# Editing a nanobody against the ribosomal silencing factor RsfS

A tryptophan on one of the target's β-strands is the landmark of this site on RsfS from Alphaproteobacteria. Around it lie hydrophobic side chains, acidic residues and a lysine-bearing loop.

Target: MREYHQVILEIFVRKIFNLLKDAIINSLENDKALDVKVIDLRKKTFIADEMIIASGTSRRHIISMAEHIKENLHKRSVNVKIEGMKKSEWILIDCNNVIVNIFLPEIRSYYNLEKVWDFQIKDRIKNQENN

Starting nanobody: DVQLVESGGGSVQAGGSLRLSCAASGRPIGFYVMAWFRQAPGKEREFVVAIRPAFDDTSYADSVKGRFTISVDNAKDTVYLQMNSLKPEDTAVYYCAARLLFLRAFGEYQYWGLGTQVTVSS

Backbone model:
């Protein structure tokens, strides 16, 4: 049996987490991010629910996008950890259940993070083929 | 998904220098936190230094600060450990290790080299 205030709290927390991805995507779109891609990680790893990957046009641009995500999430009582600001080629933002990656385009092509998660699907196919 | 091969170990007199290399194959080293560990006979393996090649940031154990320098050549997927002012206490097998950058769990390295011996004589 659940108390009324426990149910209300669960709904409130769920709405905050369900909207977190949308707030991040909206912030990236407002900053004119390039090639925004969302990868569902829920069936691939327990590290996070989603990974967001985006590109910017310059080091200054990707720094600004990361700062705006931090500010926008802070307004929603979500504190984030940002890595890579100094080198400013790949900025990683740990937003709890969402991990955001903002790249310079040539750096994004070099790492090809999208391919990392497709590898798990290929491994399952190989295992079924008895190899 | 990365294989690690160390080289550059050997014997040197106290006060001398050695440079270790760790060649990685499989994936770009920027996917990982790269680290050196060492183990002296009869002792537990201990952390020496780590680098995140994607972010070019480092963390050193206090016992080696100022004497050891880690660096990376991303084009060759190779990590280097420059060891200067060596002491007999630095005698150990040195291991290159890697863990995925995204893995938040503290302390577990998933990939290990076979190690290279460093011997520092008085």
């Amino acid at each position: 049996m659940r108390e009324y205030h426990q149910v209300i709290l669960e709904i409130f927390v769920r709405k905050i987490f369900n909207l977190l991805k949308d707030a991040i995507i909206n912030s990236l779109e407002n900053d004119k991010a390039l090639d925004v891609k969302v990868i569902d990680l829920r069936k691939k790893t327990f590290i996070a629910d989603e990974m967001i990957i985006a590109s910017g046009t310059s080091r200054r641009h990707i720094i600004s996008m990361a700062e705006h995500i931090k500010e926008n999430l802070h307004k929603r009582s979500v504190n984030v950890k940002i890595e890579g600001m100094k080198k400013s080629e790949w900025i990683l933002i740990d937003c709890n259940n969402v991990i955001v990656n903002i790249f310079l385009p040539e750096i994004r092509s070099y790492y090809n993070l999208e391919k990392v998660w497709d590898f798990q699907i290929k491994d399952r196919i190989k295992n079924q083929e008895n190899n | 998904d990365v294989q690690l091969v160390e080289s550059g170990g050997g014997s040197v007199q106290a006060g001398g220098s050695l440079r270790l290399s760790c060649a990685a194959s499989g994936r770009p080293i920027g996917f990982y936190v790269m680290a050196w560990f060492r183990q002296a006979p009869g002792k537990e393996r201990e952390f020496v230094v780590a680098i995140r090649p994607a972010f070019d940031d480092t963390s050193y154990a206090d016992s080696v600060k100022g004497r050891f320098t880690i660096s990376v050549d991303n084009a060759k997927d190779t990590v280097y450990l420059q060891m200067n002012s060596l002491k007999p206490e630095d005698t150990a097998v040195y291991y290159c290790a890697a863990r995925l950058l995204f893995l938040r769990a503290f302390g577990e390295y998933q990939y290990w080299g076979l190690g290279t011996q460093v011997t520092v004589s008085s």

All structures and outcomes here are computed predictions, not measurements. Numbering runs sequentially along each chain, without an antibody scheme.

At the start, the binder's CDR1 rests on the target's helical Tyr110, Tyr111 and Val116. CDR2 and CDR3 meet at the target's Trp90, and the binder's Phe102 sits among Ile47, Met51, Trp90, Leu92 and Leu113. Edited residues are always the binder's, and what they touch is the target's.

## R52K

Arg52 in CDR2 forms a salt bridge with Glu83. For the R52K mutant, we'd expect much stronger binding than the starting design's, so it becomes the running best. Lys52 keeps the bridge and also packs against Glu83, despite the like-charged Lys81 nearby, while the binder's Leu101 gains Leu92. The slimmer cation probably fits more snugly.

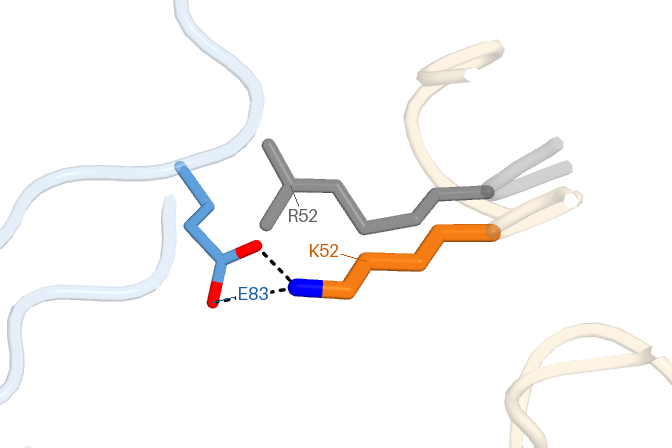
R52K beside Glu83, with the old side chain gray, the new one orange and target residues blue. The close-ups each come from a single predicted structure, whose polar contacts are dashed; some don't hold up in repeat predictions, and the text doesn't count them.

## F55T

Phe55 in CDR2 lies against Glu83, Gly84, Trp90 and Leu92. The F55T mutant is predicted to be a far weaker binder than the running best. No reliable pose emerges, plausibly because threonine is too small to cover that surface.

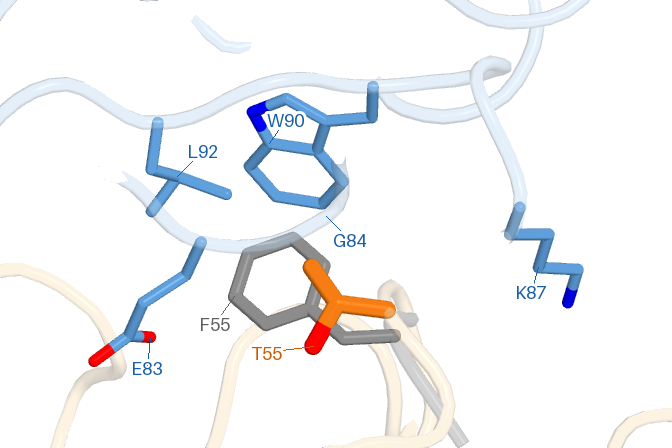
F55T with Glu83, Gly84, Lys87, Trp90 and Leu92.

## E108Q

Glu108 in CDR3 has no lasting hold on the target. With E108Q, predicted binding stays put. Glutamine finds no partner either, so the charge seems unimportant, and Glu108 stays.

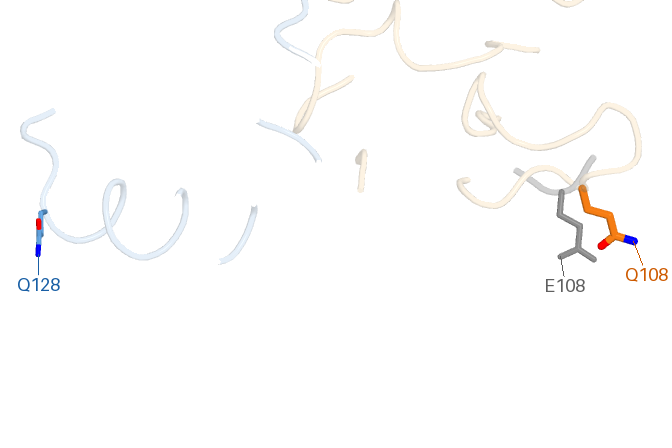
E108Q with the target's Gln128.

## K52Y

Lys52 packs and pairs with Glu83. Here K52Y lowers predicted binding. Tyrosine only grazes Glu83, and the lost salt bridge is the likely cost, even though the binder's Phe102 picks up Trp117.

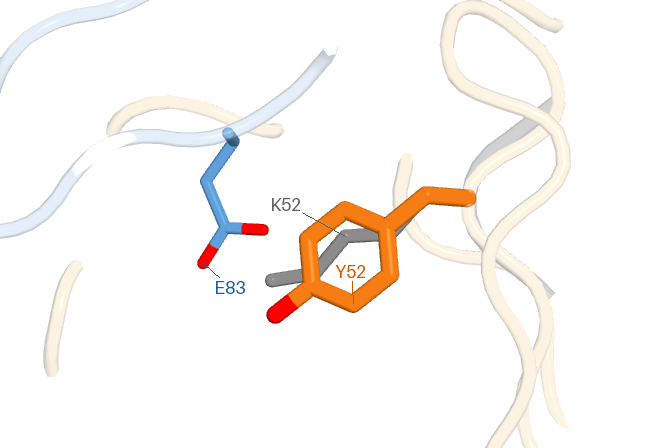
K52Y beside Glu83.

## K52N, A54W and E108S

In CDR2, Lys52 bridges to Glu83 and Ala54 rests on Trp90, while Glu108 is free. Bearing these three edits, the binder is expected to bind much less strongly. It has no dependable pose. Lost charge at 52 or crowding at 54 could be responsible, but this mutant can't separate them.

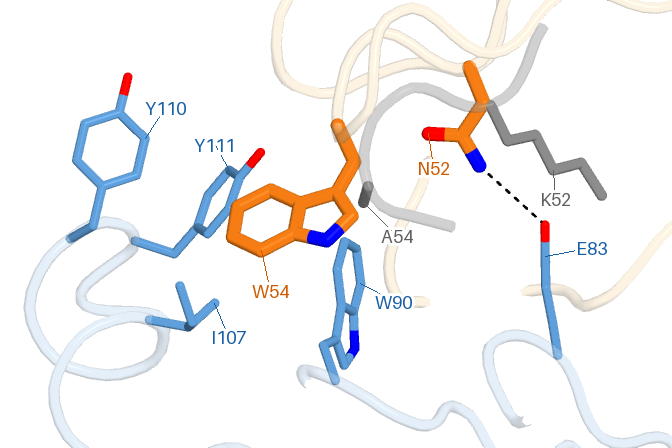
A54W and K52N with Glu83, Trp90, Tyr110 and Tyr111.

## K52H, L101F and F106Y

Lys52 pairs with Glu83. In CDR3, Leu101 touches Trp90 and Leu92, and Phe106 has no steady partner. If you make these edits, predicted binding drops sharply.

The pose shifts: His52 moves onto Trp90, Phe101 adds Leu113 and Tyr106 brushes Asp94. The salt bridge at 52 disappears, the binder's Pro28 leaves Tyr110, and its Phe102 trades Leu92 for Trp117. The new contacts apparently don't make up for the old, though no single edit can be blamed.

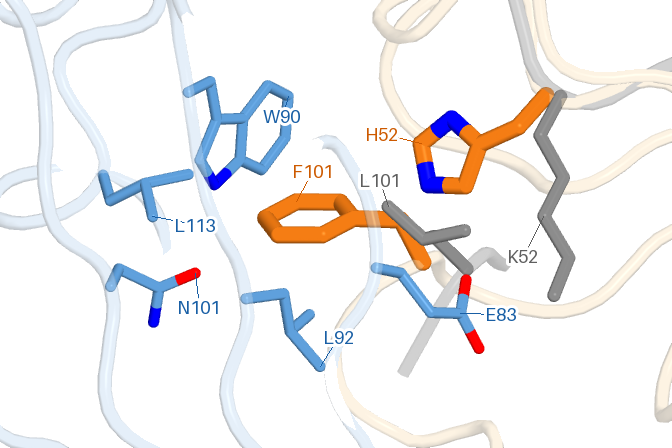
L101F and K52H with Glu83, Trp90, Leu92 and Leu113.

## E108S

Glu108 still sits outside the interface. For E108S alone, we'd expect binding on par with the running best's, which stays unchanged. Serine makes no stable contact, suggesting that the CDR2 edits caused the drop when it accompanied K52N and A54W.

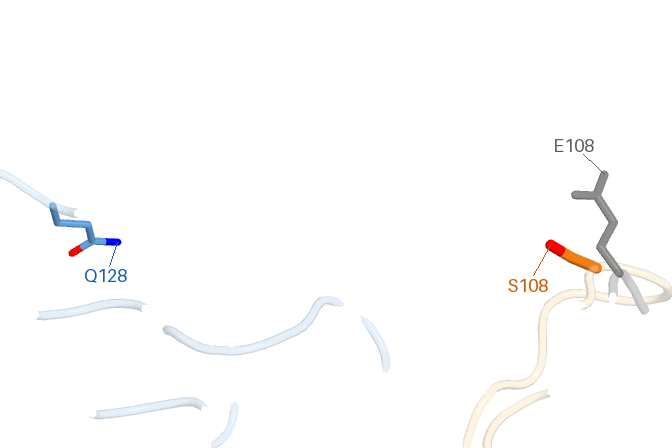
E108S with the target's Gln128.

## L101W

Leu101 packs against Trp90 and Leu92. The L101W mutant is a far weaker binder in the prediction. Tryptophan reaches the same residues, but the pose moves, and the binder loses the contacts of Ala54 with Trp90, Phe55 with Glu83 and Pro28 with Tyr110. Despite fresh contacts with Lys87, Asn101 and Trp117, the ring seems too bulky for the original fit.

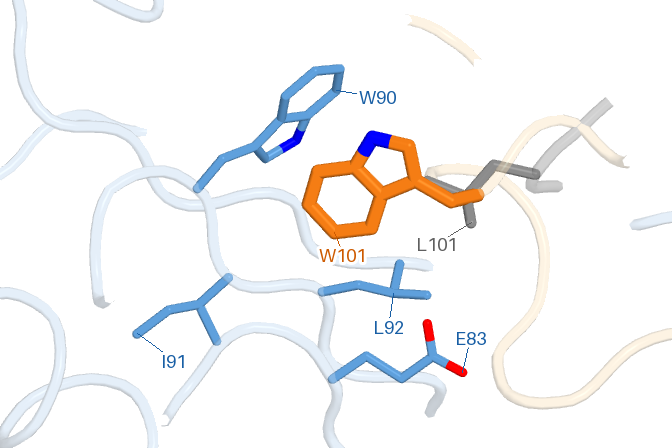
L101W with Glu83, Trp90, Ile91 and Leu92.

## R104N

Arg104 in CDR3 packs and forms a salt bridge with Asp94, and hydrogen-bonds to the backbone of Ile47 and Asn96. With R104N, predicted binding goes down. Asparagine holds none of these partners, presumably because it is short and neutral.

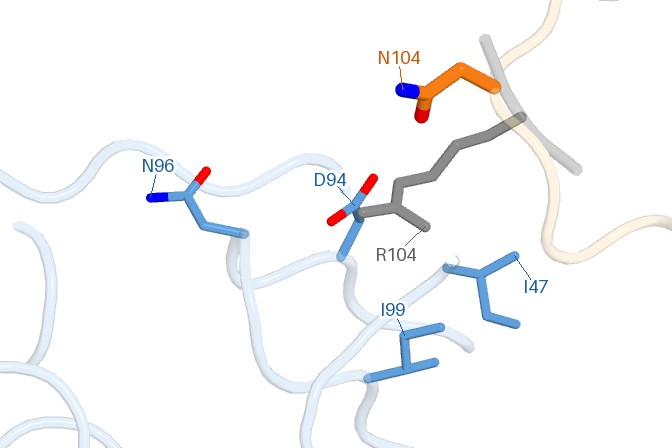
R104N with Ile47, Asp94, Asn96 and Ile99.

## R104V

This edit replaces the same arginine, with its links to Asp94, Ile47 and Asn96. Here R104V lowers predicted binding. Valine merely skims Glu83, Leu92 and Asp94, and its side chain offers no charge or hydrogen bonds. As with asparagine, the binder's Phe102 gains Trp117, apparently without making up the loss.

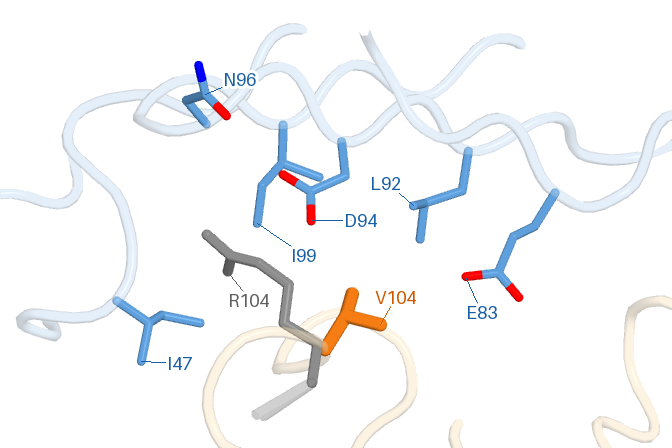
R104V with Ile47, Glu83, Leu92, Asp94 and Asn96.

## A54V, F55Y and E108D

Ala54 touches Trp90, Phe55 spans Glu83, Gly84, Trp90 and Leu92, and Glu108 is unengaged. Bearing these edits, the binder is predicted to bind less strongly.

Val54 stays on Trp90 and Asp108 remains free. Tyr55 keeps Glu83 and Gly84 but swaps its packing on Trp90 and Leu92 for a hydrogen bond to the Trp90 backbone. The binder's Phe102 also loses Ile47 and Leu92 while gaining Trp117. Poorer hydrophobic packing may explain the combined result.

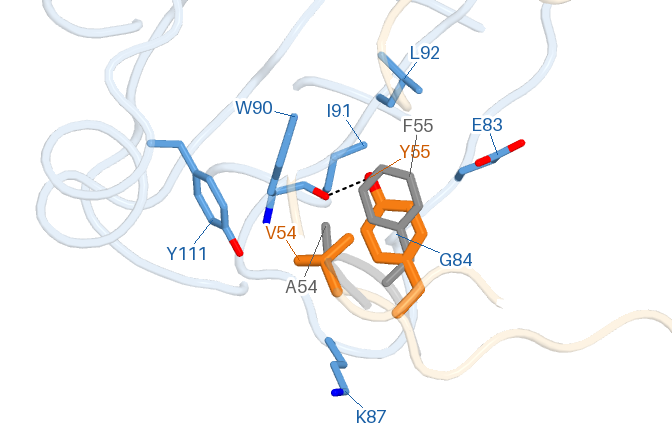
F55Y and A54V with Glu83, Gly84, Trp90 and Leu92.

## P53W, L101I and G107A

Pro53 in CDR2 now only grazes Lys87, Leu101 lies on Trp90 and Leu92, and Gly107 in CDR3 has no steady contact. If you make these edits, predicted binding goes up, and all three carry forward.

Trp53 makes a backbone hydrogen bond with Lys87, Ile101 keeps only Trp90, and Ala107 stays free. The binder's Asp56 now packs against Lys86, and its framework Asn74 hydrogen-bonds to Tyr110. CDR2 may sit better against the lysine loop, but the credit belongs to the set.

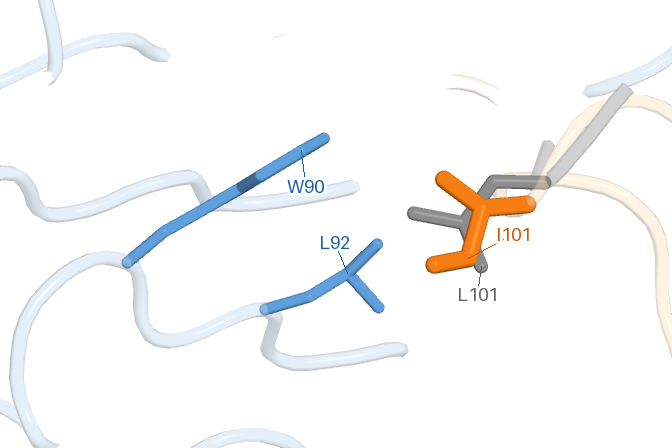
L101I with Trp90 and Leu92.

## E108Q on the updated binder

Glu108, now next to Ala107, still has no partner. For this mutant, we'd expect binding to match the running best's. Gln108 also stays off the target and isn't kept.

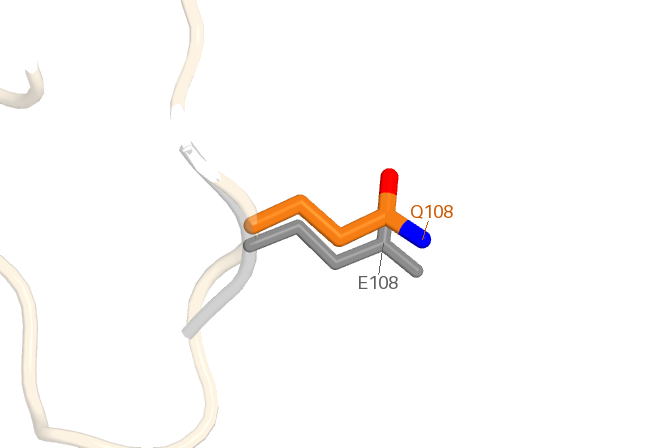
E108Q, with no target residue close enough to draw.

## F55G

Phe55 covers Glu83, Gly84, Trp90 and Leu92. The F55G mutant is predicted to be a much weaker binder. Glycine holds nothing and the pose shifts. The binder's Trp53 settles on Trp90, Ala54 leaves it, and the backbone hydrogen bonds with Lys86 and Lys87 vanish. Together with F55T, this suggests that the ring anchors CDR2.

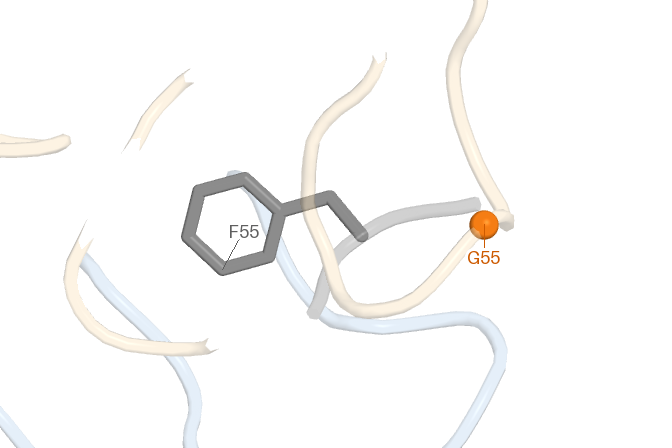
F55G, with the old binder laid onto the new pose and no target residue close enough to draw.

## L100D

Leu100 in CDR3 only brushes Ile47. With L100D, predicted binding goes up, making this the running best. Asp100 has no steady target contact, so the contacts don't explain the gain.

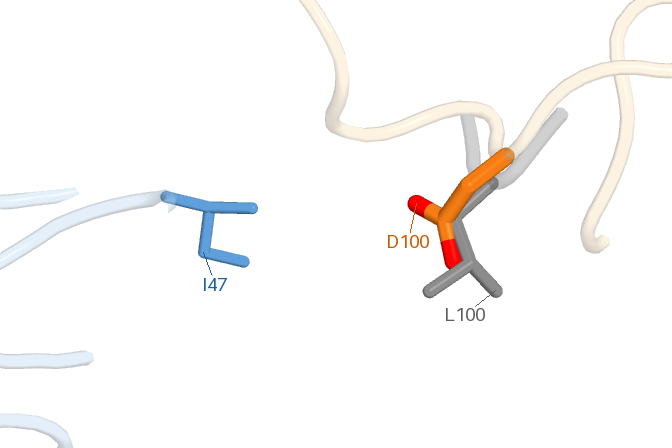
L100D with the target's Ile47.

## E108Q with Asp100 in place

Glu108 remains unpaired. Here E108Q keeps predicted binding steady. Glutamine again makes no lasting contact, and the running best retains glutamate.

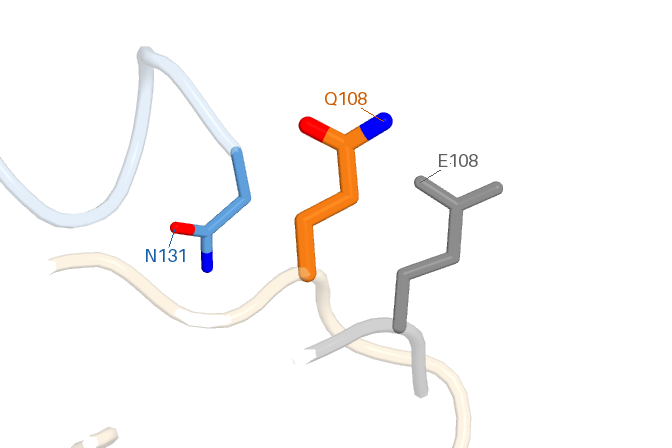
E108Q with the target's Asn131.

## G30F

Gly30 in CDR1 lightly touches Trp90 and Tyr111. Bearing G30F, the binder is expected to bind far less strongly. Phe30 packs on Tyr111, but the binder's Phe31 loses that tyrosine, Pro28 loses Tyr110, and Trp53 loses its hydrogen bond with Lys87. The added ring probably displaces its neighbors.

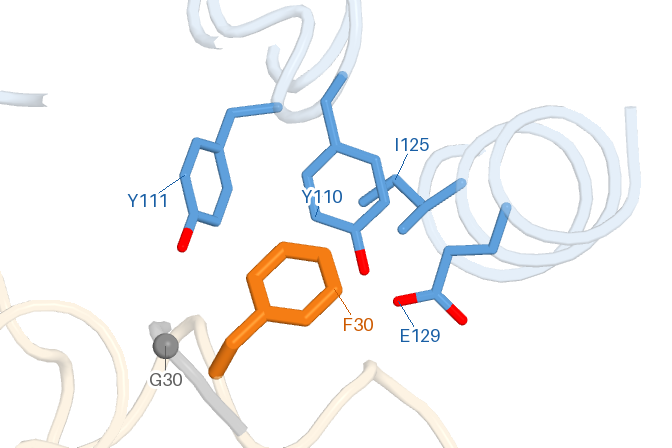
G30F with Tyr110, Tyr111, Ile125 and Glu129.

## The overall best

The best design carries R52K, P53W, L100D, L101I and G107A. It has a confidently modelled interface and is predicted to bind far more strongly than the start.

Final nanobody: DVQLVESGGGSVQAGGSLRLSCAASGRPIGFYVMAWFRQAPGKEREFVVAIKWAFDDTSYADSVKGRFTISVDNAKDTVYLQMNSLKPEDTAVYYCAARDIFLRAFAEYQYWGLGTQVTVSS

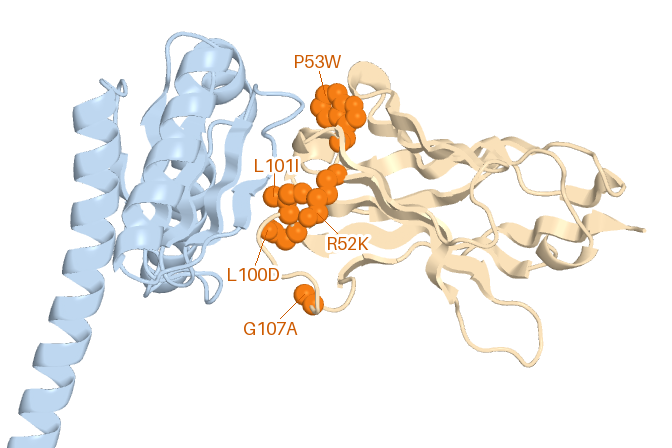
The final complex, with the target pale blue, the binder pale orange and the changed side chains as orange spheres.

## What this target wants

The predictions favor hydrophobic cover over the target's Trp90 and Leu92, with cations for the nearby acids. On the binder, that means phenylalanine at 55, lysine at 52 for Glu83, and arginine at 104 for Asp94 and the neighboring backbone. Phe102 fills the hydrophobic patch, and Pro28 and Phe31 cover the helical tyrosines, though these three are never edited.

The favored designs keep position 101 aliphatic, Gly30 and Ala54 small, and CDR2 hydrogen-bonded to the Lys86 and Lys87 loop. They also carry Asp100, for reasons the contacts leave open, while position 108 tolerates glutamine or serine. The predictions argue against shrinking 55, removing the charge at 52 or 104, and forcing large rings into 30 or 101.